A proline in a surface loop marked the site on this target, a response regulator transcription factor from Burkholderiaceae. Around it lay a largely nonpolar helix face, a cluster of aspartates and a loop carrying a tyrosine.

The target sequence was: MSDSNPSVAVIDDDMSVGRAVKRLLQSVSIGADTYPSGDEFLDTLAAIPRYRPGCVILDIQMPGTNGLEVQRRLSGSGIPVILTTAYDDAGVRSQGLALGAFGNLCKPFNAAILIQAVQAALGIAPAP

The starting design, a 63-residue minibinder, was: PSLLEQLQMALRRFQETDISAAETRREIERRVAANPDDPFKDYYRDGALSRLRFLDKRRRAAQ

The predicted pose of the binder on its target:
Amino acid sequence: MSDSNPSVAVIDDDMSVGRAVKRLLQSVSIGADTYPSGDEFLDTLAAIPRYRPGCVILDIQMPGTNGLEVQRRLSGSGIPVILTTAYDDAGVRSQGLALGAFGNLCKPFNAAILIQAVQAALGIAPAP
Amino acid sequence: PSLLEQLQMALRRFQETDISAAETRREIERRVAANPDDPFKDYYRDGALSRLRFLDKRRRAAQ
């Protein structure tokens, strides 16, 4: 029986970015849910035993729980994380890589690059 | 240059000069309006404005 949960979790306190990413992924048949904070995502993850997104797109610079802390909580889980940032900081990139981030993108993201990163994270071949 | 490149240039100018966030936002909106055929224009606009908001906050905090 197929799982109706979306494949991607988008964590960004800017709701317009979350909606835009969700719509972009929908255009290539990838389902996504948006979360306005790391805390809301972590609460959902803890509250729903079978919830496991296939990929997380995670804004590092959020109020409240820091995106690197969310990445740390996901470390070892096997869930690919694509980090996004509004500030291209080499220190933040290095910490994300040390925690095993699948990719790192600076806003505004190239649409094709984001789709390709998500497809690779989910193990989906790109459309021809 | 592509719309994405134009928005990246506008954001770089904000970081490198004393241009205001309000003026930068207006430039971003103008560039988006001038590129109606870019299928990702709204996606790029929202990402650029999100970054501008963050950069403006950092500028204000730095005095």
């Amino acid at each position: 029986m197929s799982d109706s949960n979306p494949s991607v979790a988008v964590i960004d306190d800017d709701m317009s970015v979350g909606r835009a990413v969700k719509r972009l992924l929908q255009s290539v048949s990838i389902g996504a849910d948006t979360y306005p904070s790391g805390d809301e995502f972590l609460d959902t993850l803890a509250a729903i035993p079978r919830y496991r997104p296939g990929c997380v797109i995670l804004d590092i610079q959020m109020p409240g729980t820091n995106g690197l802390e969310v990445q740390r909580r996901l470390s070892g889980s096997g869930i690919p994380v694509i980090l996004t940032t509004a500030y291209d900081d080499a220190g933040v990139r290095s910490q994300g890589l040390a925690l095993g981030a699948f990719g790192n993108l600076c806003k505004p993201f190239n649409a094709a690059i984001l789709i390709q990163a998500v497809q690779a994270a989910l193990g989906i071949a790109p459309a021809p | 240059p592509s719309l994405l490149e134009q928005l990246q240039m506008a954001l770089r100018r904000f970081q490198e000069t004393d241009i205001s966030a309000a003026e930068t936002r207006r430039e971003i909106e103008r560039r988006v309006a001038a590129n109606p055929d870019d299928p990702f224009k709204d996606y790029y606009r929202d990402g650029a404005l999100s970054r501008l908001r963050f950069l403006d906050k950092r500028r204000r905090a730095a005095q």

Every structure here was predicted, and every statement about binding was inferred from those models without any measurement.

In the starting complex, L4 and Q8 of the binder's first helix lay against that proline, target P108, and binder F40 reached from a loop to target L24 and A111. The binder's third helix supplied the rest, running from Y43 on the nonpolar face, past S50 and R53 at target D14, to F54 and R58 at target Y87. Each trial was compared with the reference, the best design up to that point, which at first was the starting design.

Trial 1 made the binder edit L4F, and predicted affinity fell sharply. The leucine had rested against target P108 and N110, whereas with phenylalanine the model could not place the binder reliably. A rigid aromatic ring may have been too bulky beside this loop, although there were no dependable new contacts to inspect.

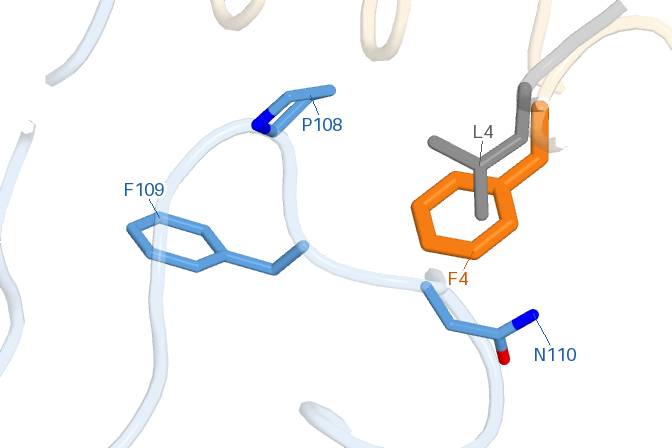
L4F beside target P108, F109 and N110, with the old side chain in gray, the new one in orange and target residues in blue. Dashes in these pictures mark polar contacts in a single prediction; the text counts only contacts that most of the models share.

In trial 2, D46N left predicted affinity about where it was. The aspartate, in the third helix, had only grazed target S16, V17 and A20. Asparagine settled against S16, while binder S50 lost its hydrogen bond to target D14. Removing the charge from a polar side chain of this size was apparently not enough to help, and the edit was not kept.

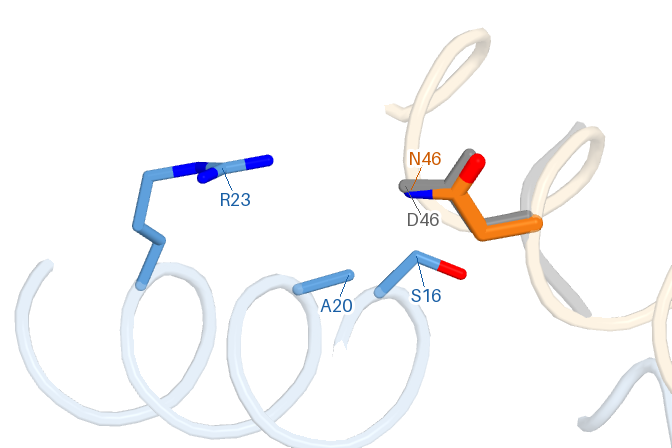
D46N with target S16, A20 and R23.

Trial 3 tried D46A, and predicted affinity rose greatly, making this the new reference. Alanine sat against both target S16 and V17. Elsewhere, binder L11 met target P108 and binder L55 met target Y87, though binder Y43 lost touch with target V21. Since asparagine had not helped, the likely advantage was a small, nonpolar side chain, which could approach the target helix without burying polar atoms.

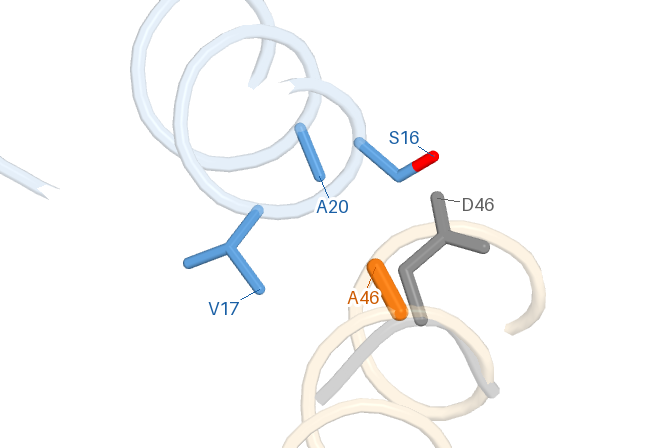
D46A with target S16, V17 and A20.

With Y44M, in trial 4, the design was far less likely to bind, by the model. This third-helix tyrosine had lain against target N110 and A111 and hydrogen-bonded to the A111 backbone. Methionine did none of this and merely brushed target P108. Binder Y43 regained target V21, but binder L55 left target Y87. In this background, a flexible thioether seemed a poor substitute for the ring and its hydroxyl, so tyrosine stayed.

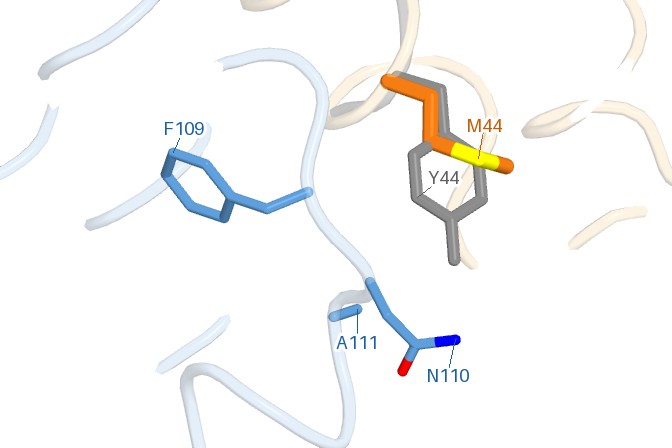
Y44M with target F109, N110 and A111.

Trial 5, R58K, made no real difference to predicted affinity. Near the end of the third helix, lysine leaned on target Y87 as arginine had. Both offer a long chain with a positive tip, a reasonable partner for an aromatic ring. The reference kept arginine.

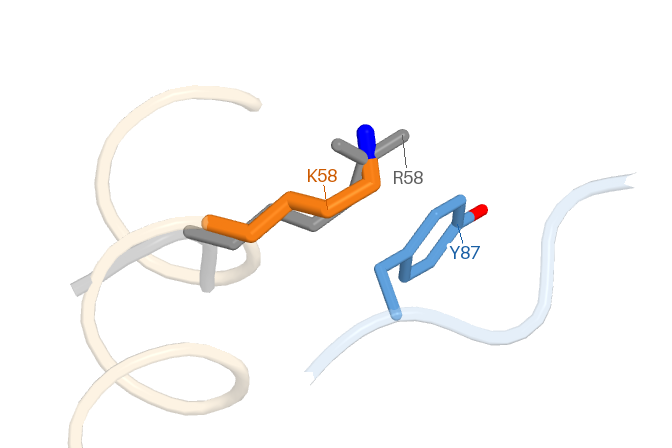
R58K with target Y87.

In trial 6, A48V lowered predicted affinity steeply. In the reference, this third-helix alanine made only light contact with target P108. Valine pressed on the proline more fully, but binder L11, Y44 and L55 lost their contacts with target P108, N110 and Y87, respectively. The branched side chain probably acted as a wedge, gaining a local contact at the expense of the wider fit.

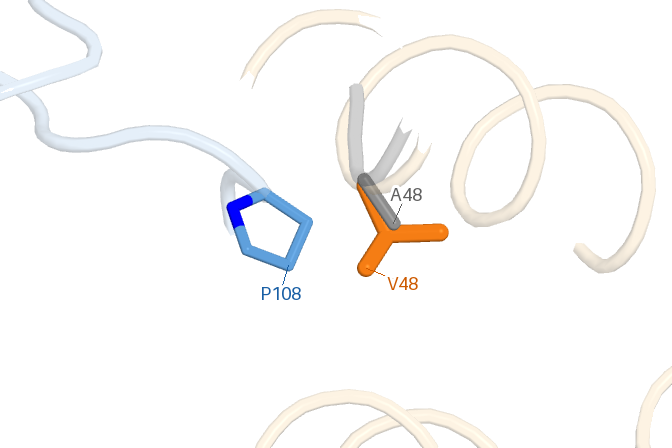
A48V with target P108.

Trial 7 put in A48I, and the design was again far less likely to bind, by the model. Where alanine had skimmed target P108, isoleucine gave no trustworthy arrangement of the complex. Together with valine, this suggested that there was little room over the proline. Both residues also branch at the beta carbon and favor a helix less than alanine does, which may have added to the cost.

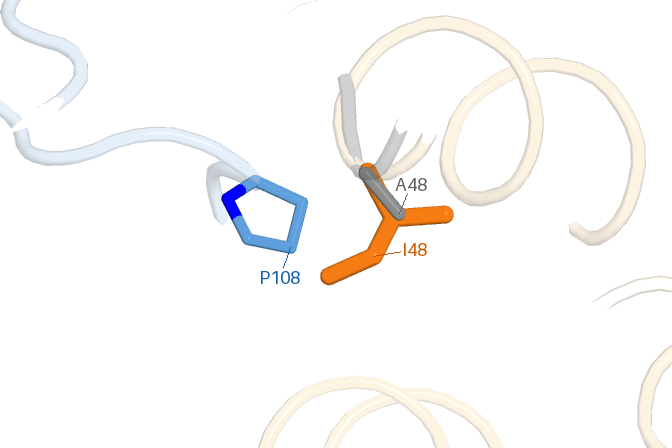
A48I with target P108.

For D42E, in trial 8, predicted affinity held steady. Aspartate and glutamate alike, near the start of the third helix, made only glancing contact with target A20. Lengthening the acid by a methylene brought it no new partner, and the reference stood.

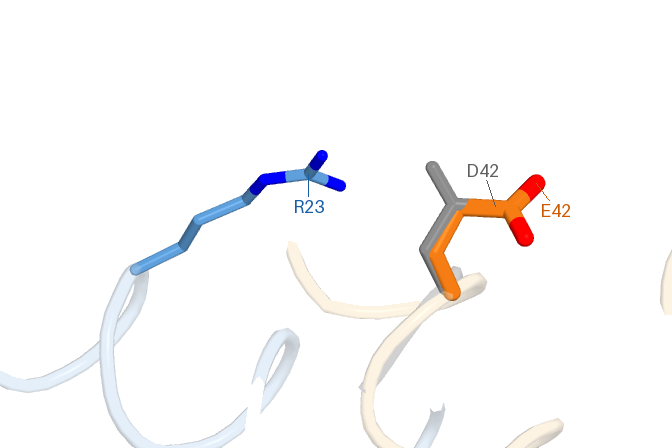
D42E with target R23.

Trial 9 made L4M, and predicted affinity fell. Methionine kept the contact with target N110 but exchanged P108 for F109. Binder Q8 gained a hydrogen bond to the target P108 backbone, while binder L55 came away from target Y87. With phenylalanine also unfavorable, leucine's compact, branched shape seemed to suit this loop in a way that hydrophobicity alone did not.

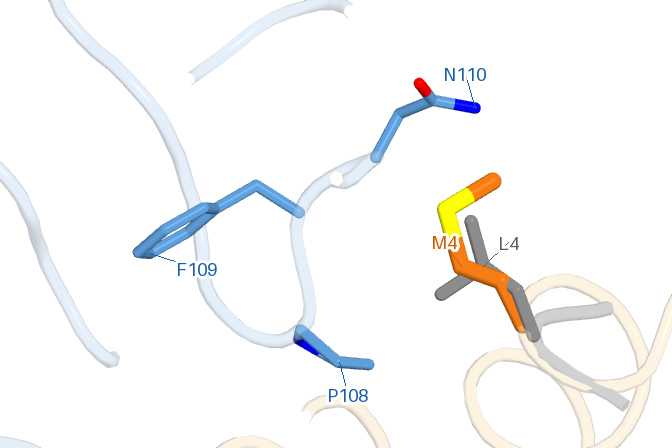
L4M with target P108, F109 and N110.

In trial 10, R58M left the design about as likely to bind, by the model. Arginine had rested on target Y87, and methionine found no lasting contact with the target. That contact therefore seemed to contribute little in this reference, consistent with the tolerance for lysine. The edit was not carried forward.

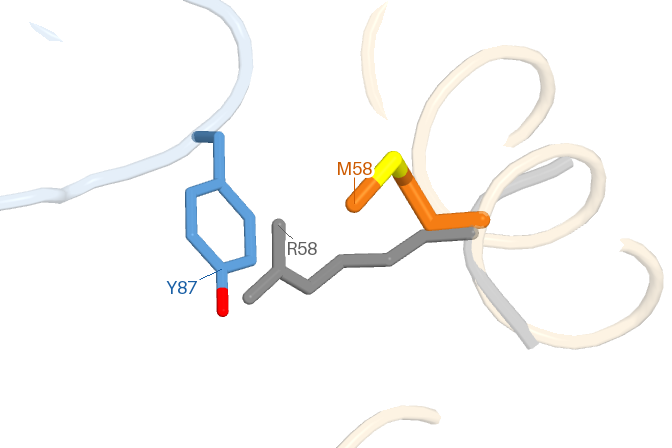
R58M with target Y87.

Trial 11 introduced D42W, with no appreciable change in predicted affinity. Even tryptophan only brushed target A20, as aspartate had, and binder L55 lost its contact with target Y87. Tolerance of both a longer acid and a large aromatic suggested a position at the rim, with solvent to spread into. Aspartate was retained.

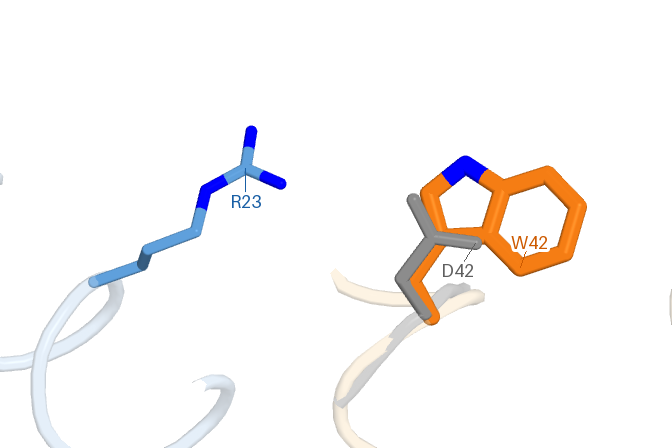
D42W with target R23.

With R51A, in trial 12, predicted affinity rose, and the edit joined D46A in the reference. Arginine, midway along the third helix, had lain against target A86 and K107 and hydrogen-bonded to their backbones. Alanine kept only a nonpolar contact with A86, but binder S50 now nestled against target K107, and binder R58 formed a hydrogen bond to target Y87. The arginine's hydrogen bonds may not have repaid the cost of desolvating and ordering a long, charged side chain, particularly next to a lysine.

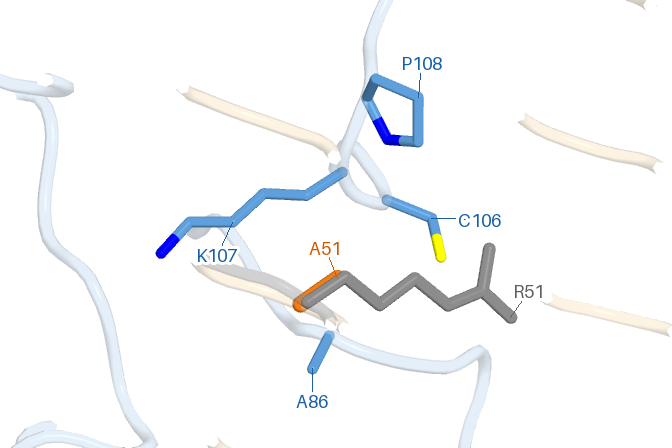
R51A with target A86, C106, K107 and P108.

Trial 13, Y43L, made the design more likely to bind, by the model, and was carried forward too. Tyrosine had spread across target A20, V21, L24, F109, A111 and L114, with a hydrogen bond to the F109 backbone. Leucine touched just A20, V21 and A111. Its neighbors adjusted: binder D42 formed a salt bridge with target R23, and binder Y44 moved onto target F109, giving up N110 and its hydrogen bond to A111. A smaller aliphatic residue may have let the helix sit more comfortably on this nonpolar face, but with so much lost, the contacts alone did not explain the gain.

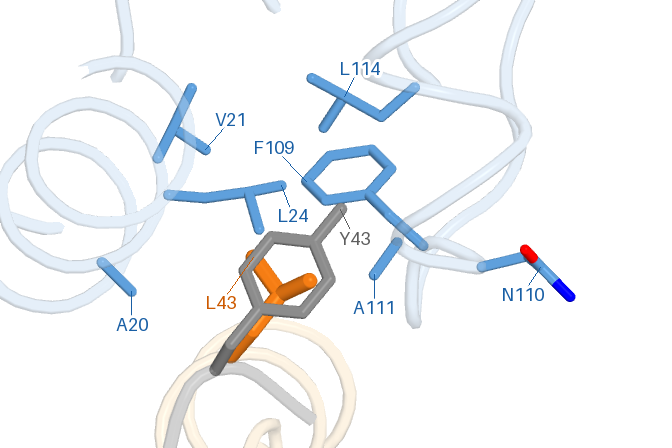
Y43L with target A20, V21, L24, F109, N110, A111 and L114.

In trial 14, G47A left predicted affinity essentially unchanged. This third-helix glycine had lain just within reach of target V17, K107 and P108, and alanine made firmer contact with the latter two. Binder Q8 gained a hydrogen bond to the target P108 backbone, binder L43 reached target F109, and binder Y44 shifted from F109 back to N110, while binder S50 eased away from target K107. The gains and losses appeared to cancel, and glycine stayed.

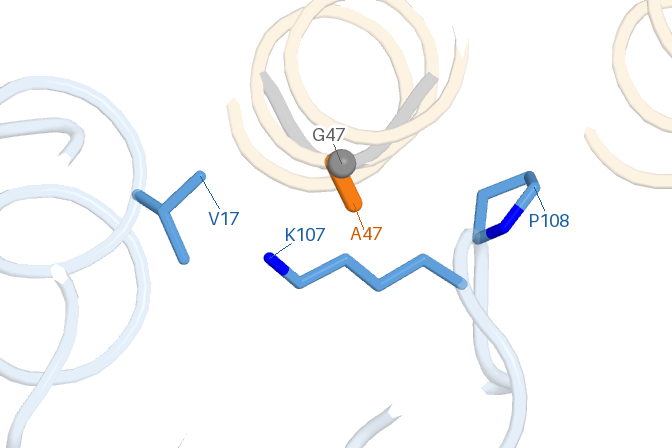
G47A with target V17, K107 and P108.

Trial 15 tested R53K, and predicted affinity scarcely moved. Arginine had formed salt bridges from the third helix to target D13 and D14, whereas lysine only grazed D13. Salt bridges compete with water and often yield little net energy, and lysine may still have complemented the acidic patch from a distance. The reference was unchanged.

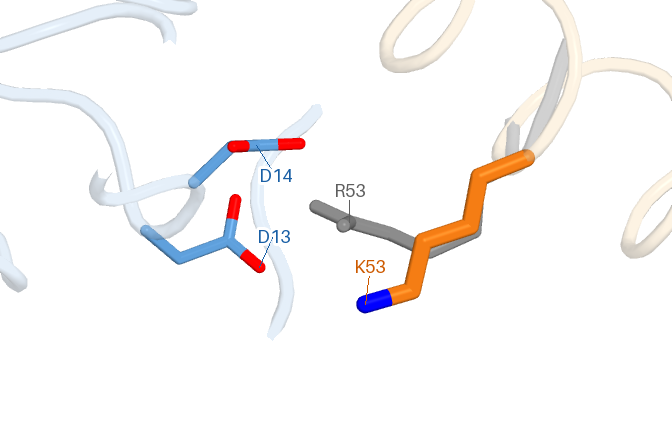
R53K with target D13 and D14.

After S50A, in trial 16, the design was neither more nor less likely to bind, by the model. Serine had touched target D14 and K107 and hydrogen-bonded to the lysine, while alanine kept only the contact with D14. The hydroxyl seemed dispensable, or its loss was offset by alanine's preference for a helix. Serine remained.

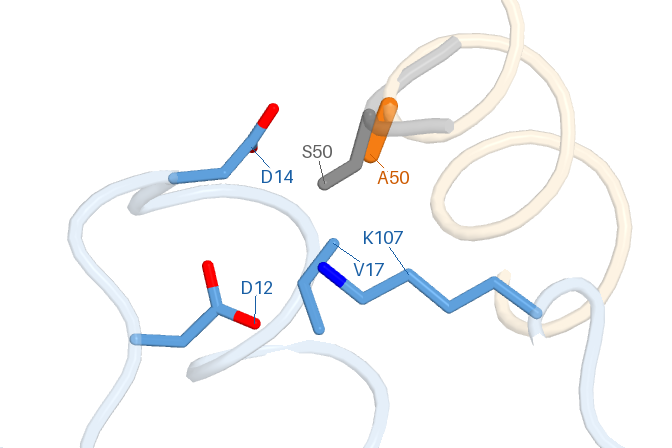
S50A with target D12, D14, V17 and K107.

Trial 17 made Y44L, and predicted affinity stayed level, so the edit was not adopted. Tyrosine had been resting on target F109. Leucine only skimmed target P108 and F109, while binder L43 picked up the F109 contact. The contrast with Y44M might reflect the background, since by now the tyrosine had no hydrogen bond to target A111 to lose. Leucine might also simply fit better than methionine, as the two were never compared in the same reference.

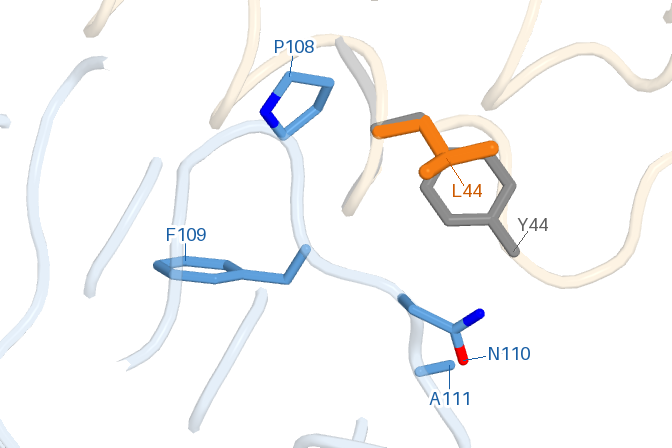
Y44L with target P108, F109, N110 and A111.

The best design overall was the reference set in trial 13, carrying D46A, R51A and Y43L. Its predicted affinity was far above that of the start, and its interface was modelled with confidence.

Its sequence was: PSLLEQLQMALRRFQETDISAAETRREIERRVAANPDDPFKDLYRAGALSALRFLDKRRRAAQ

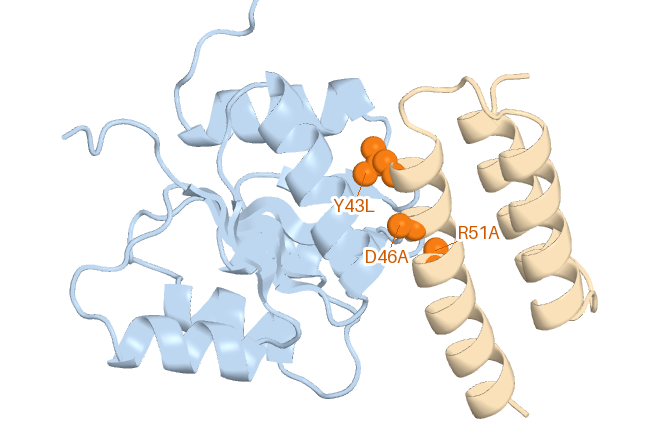
The whole final complex, with the target in pale blue, the binder in pale orange and the side chains changed by Y43L, D46A and R51A as orange spheres.

What the predictions favored against this target was a third helix with small or moderate nonpolar side chains on its contact face. That meant alanine at binder position 46 against target S16 and V17, alanine at 51 against target A86, and leucine at 43 on target A20, V21 and A111. Around target P108, they favored keeping binder L4 and A48, and penalized phenylalanine or methionine at 4 and beta-branched residues at 48. Tyrosine was the safe choice at binder position 44, where methionine was costly alongside Y43 and leucine was tolerated alongside L43.

The polar contacts appeared less demanding. Binder positions 42, 50, 53 and 58 accepted the edits tried, as did G47, although 42 and 58 were not retested after gaining their bonds to target R23 and Y87. Binder Q8, F40, F54 and L55 also lined the final interface but were never varied, so their preferences remained unknown. Overall, the predictions favored a close, uncrowded fit, avoiding extra bulk at positions 4 and 48 and the original charged side chains at 46 and 51, even where that meant giving up hydrogen bonds.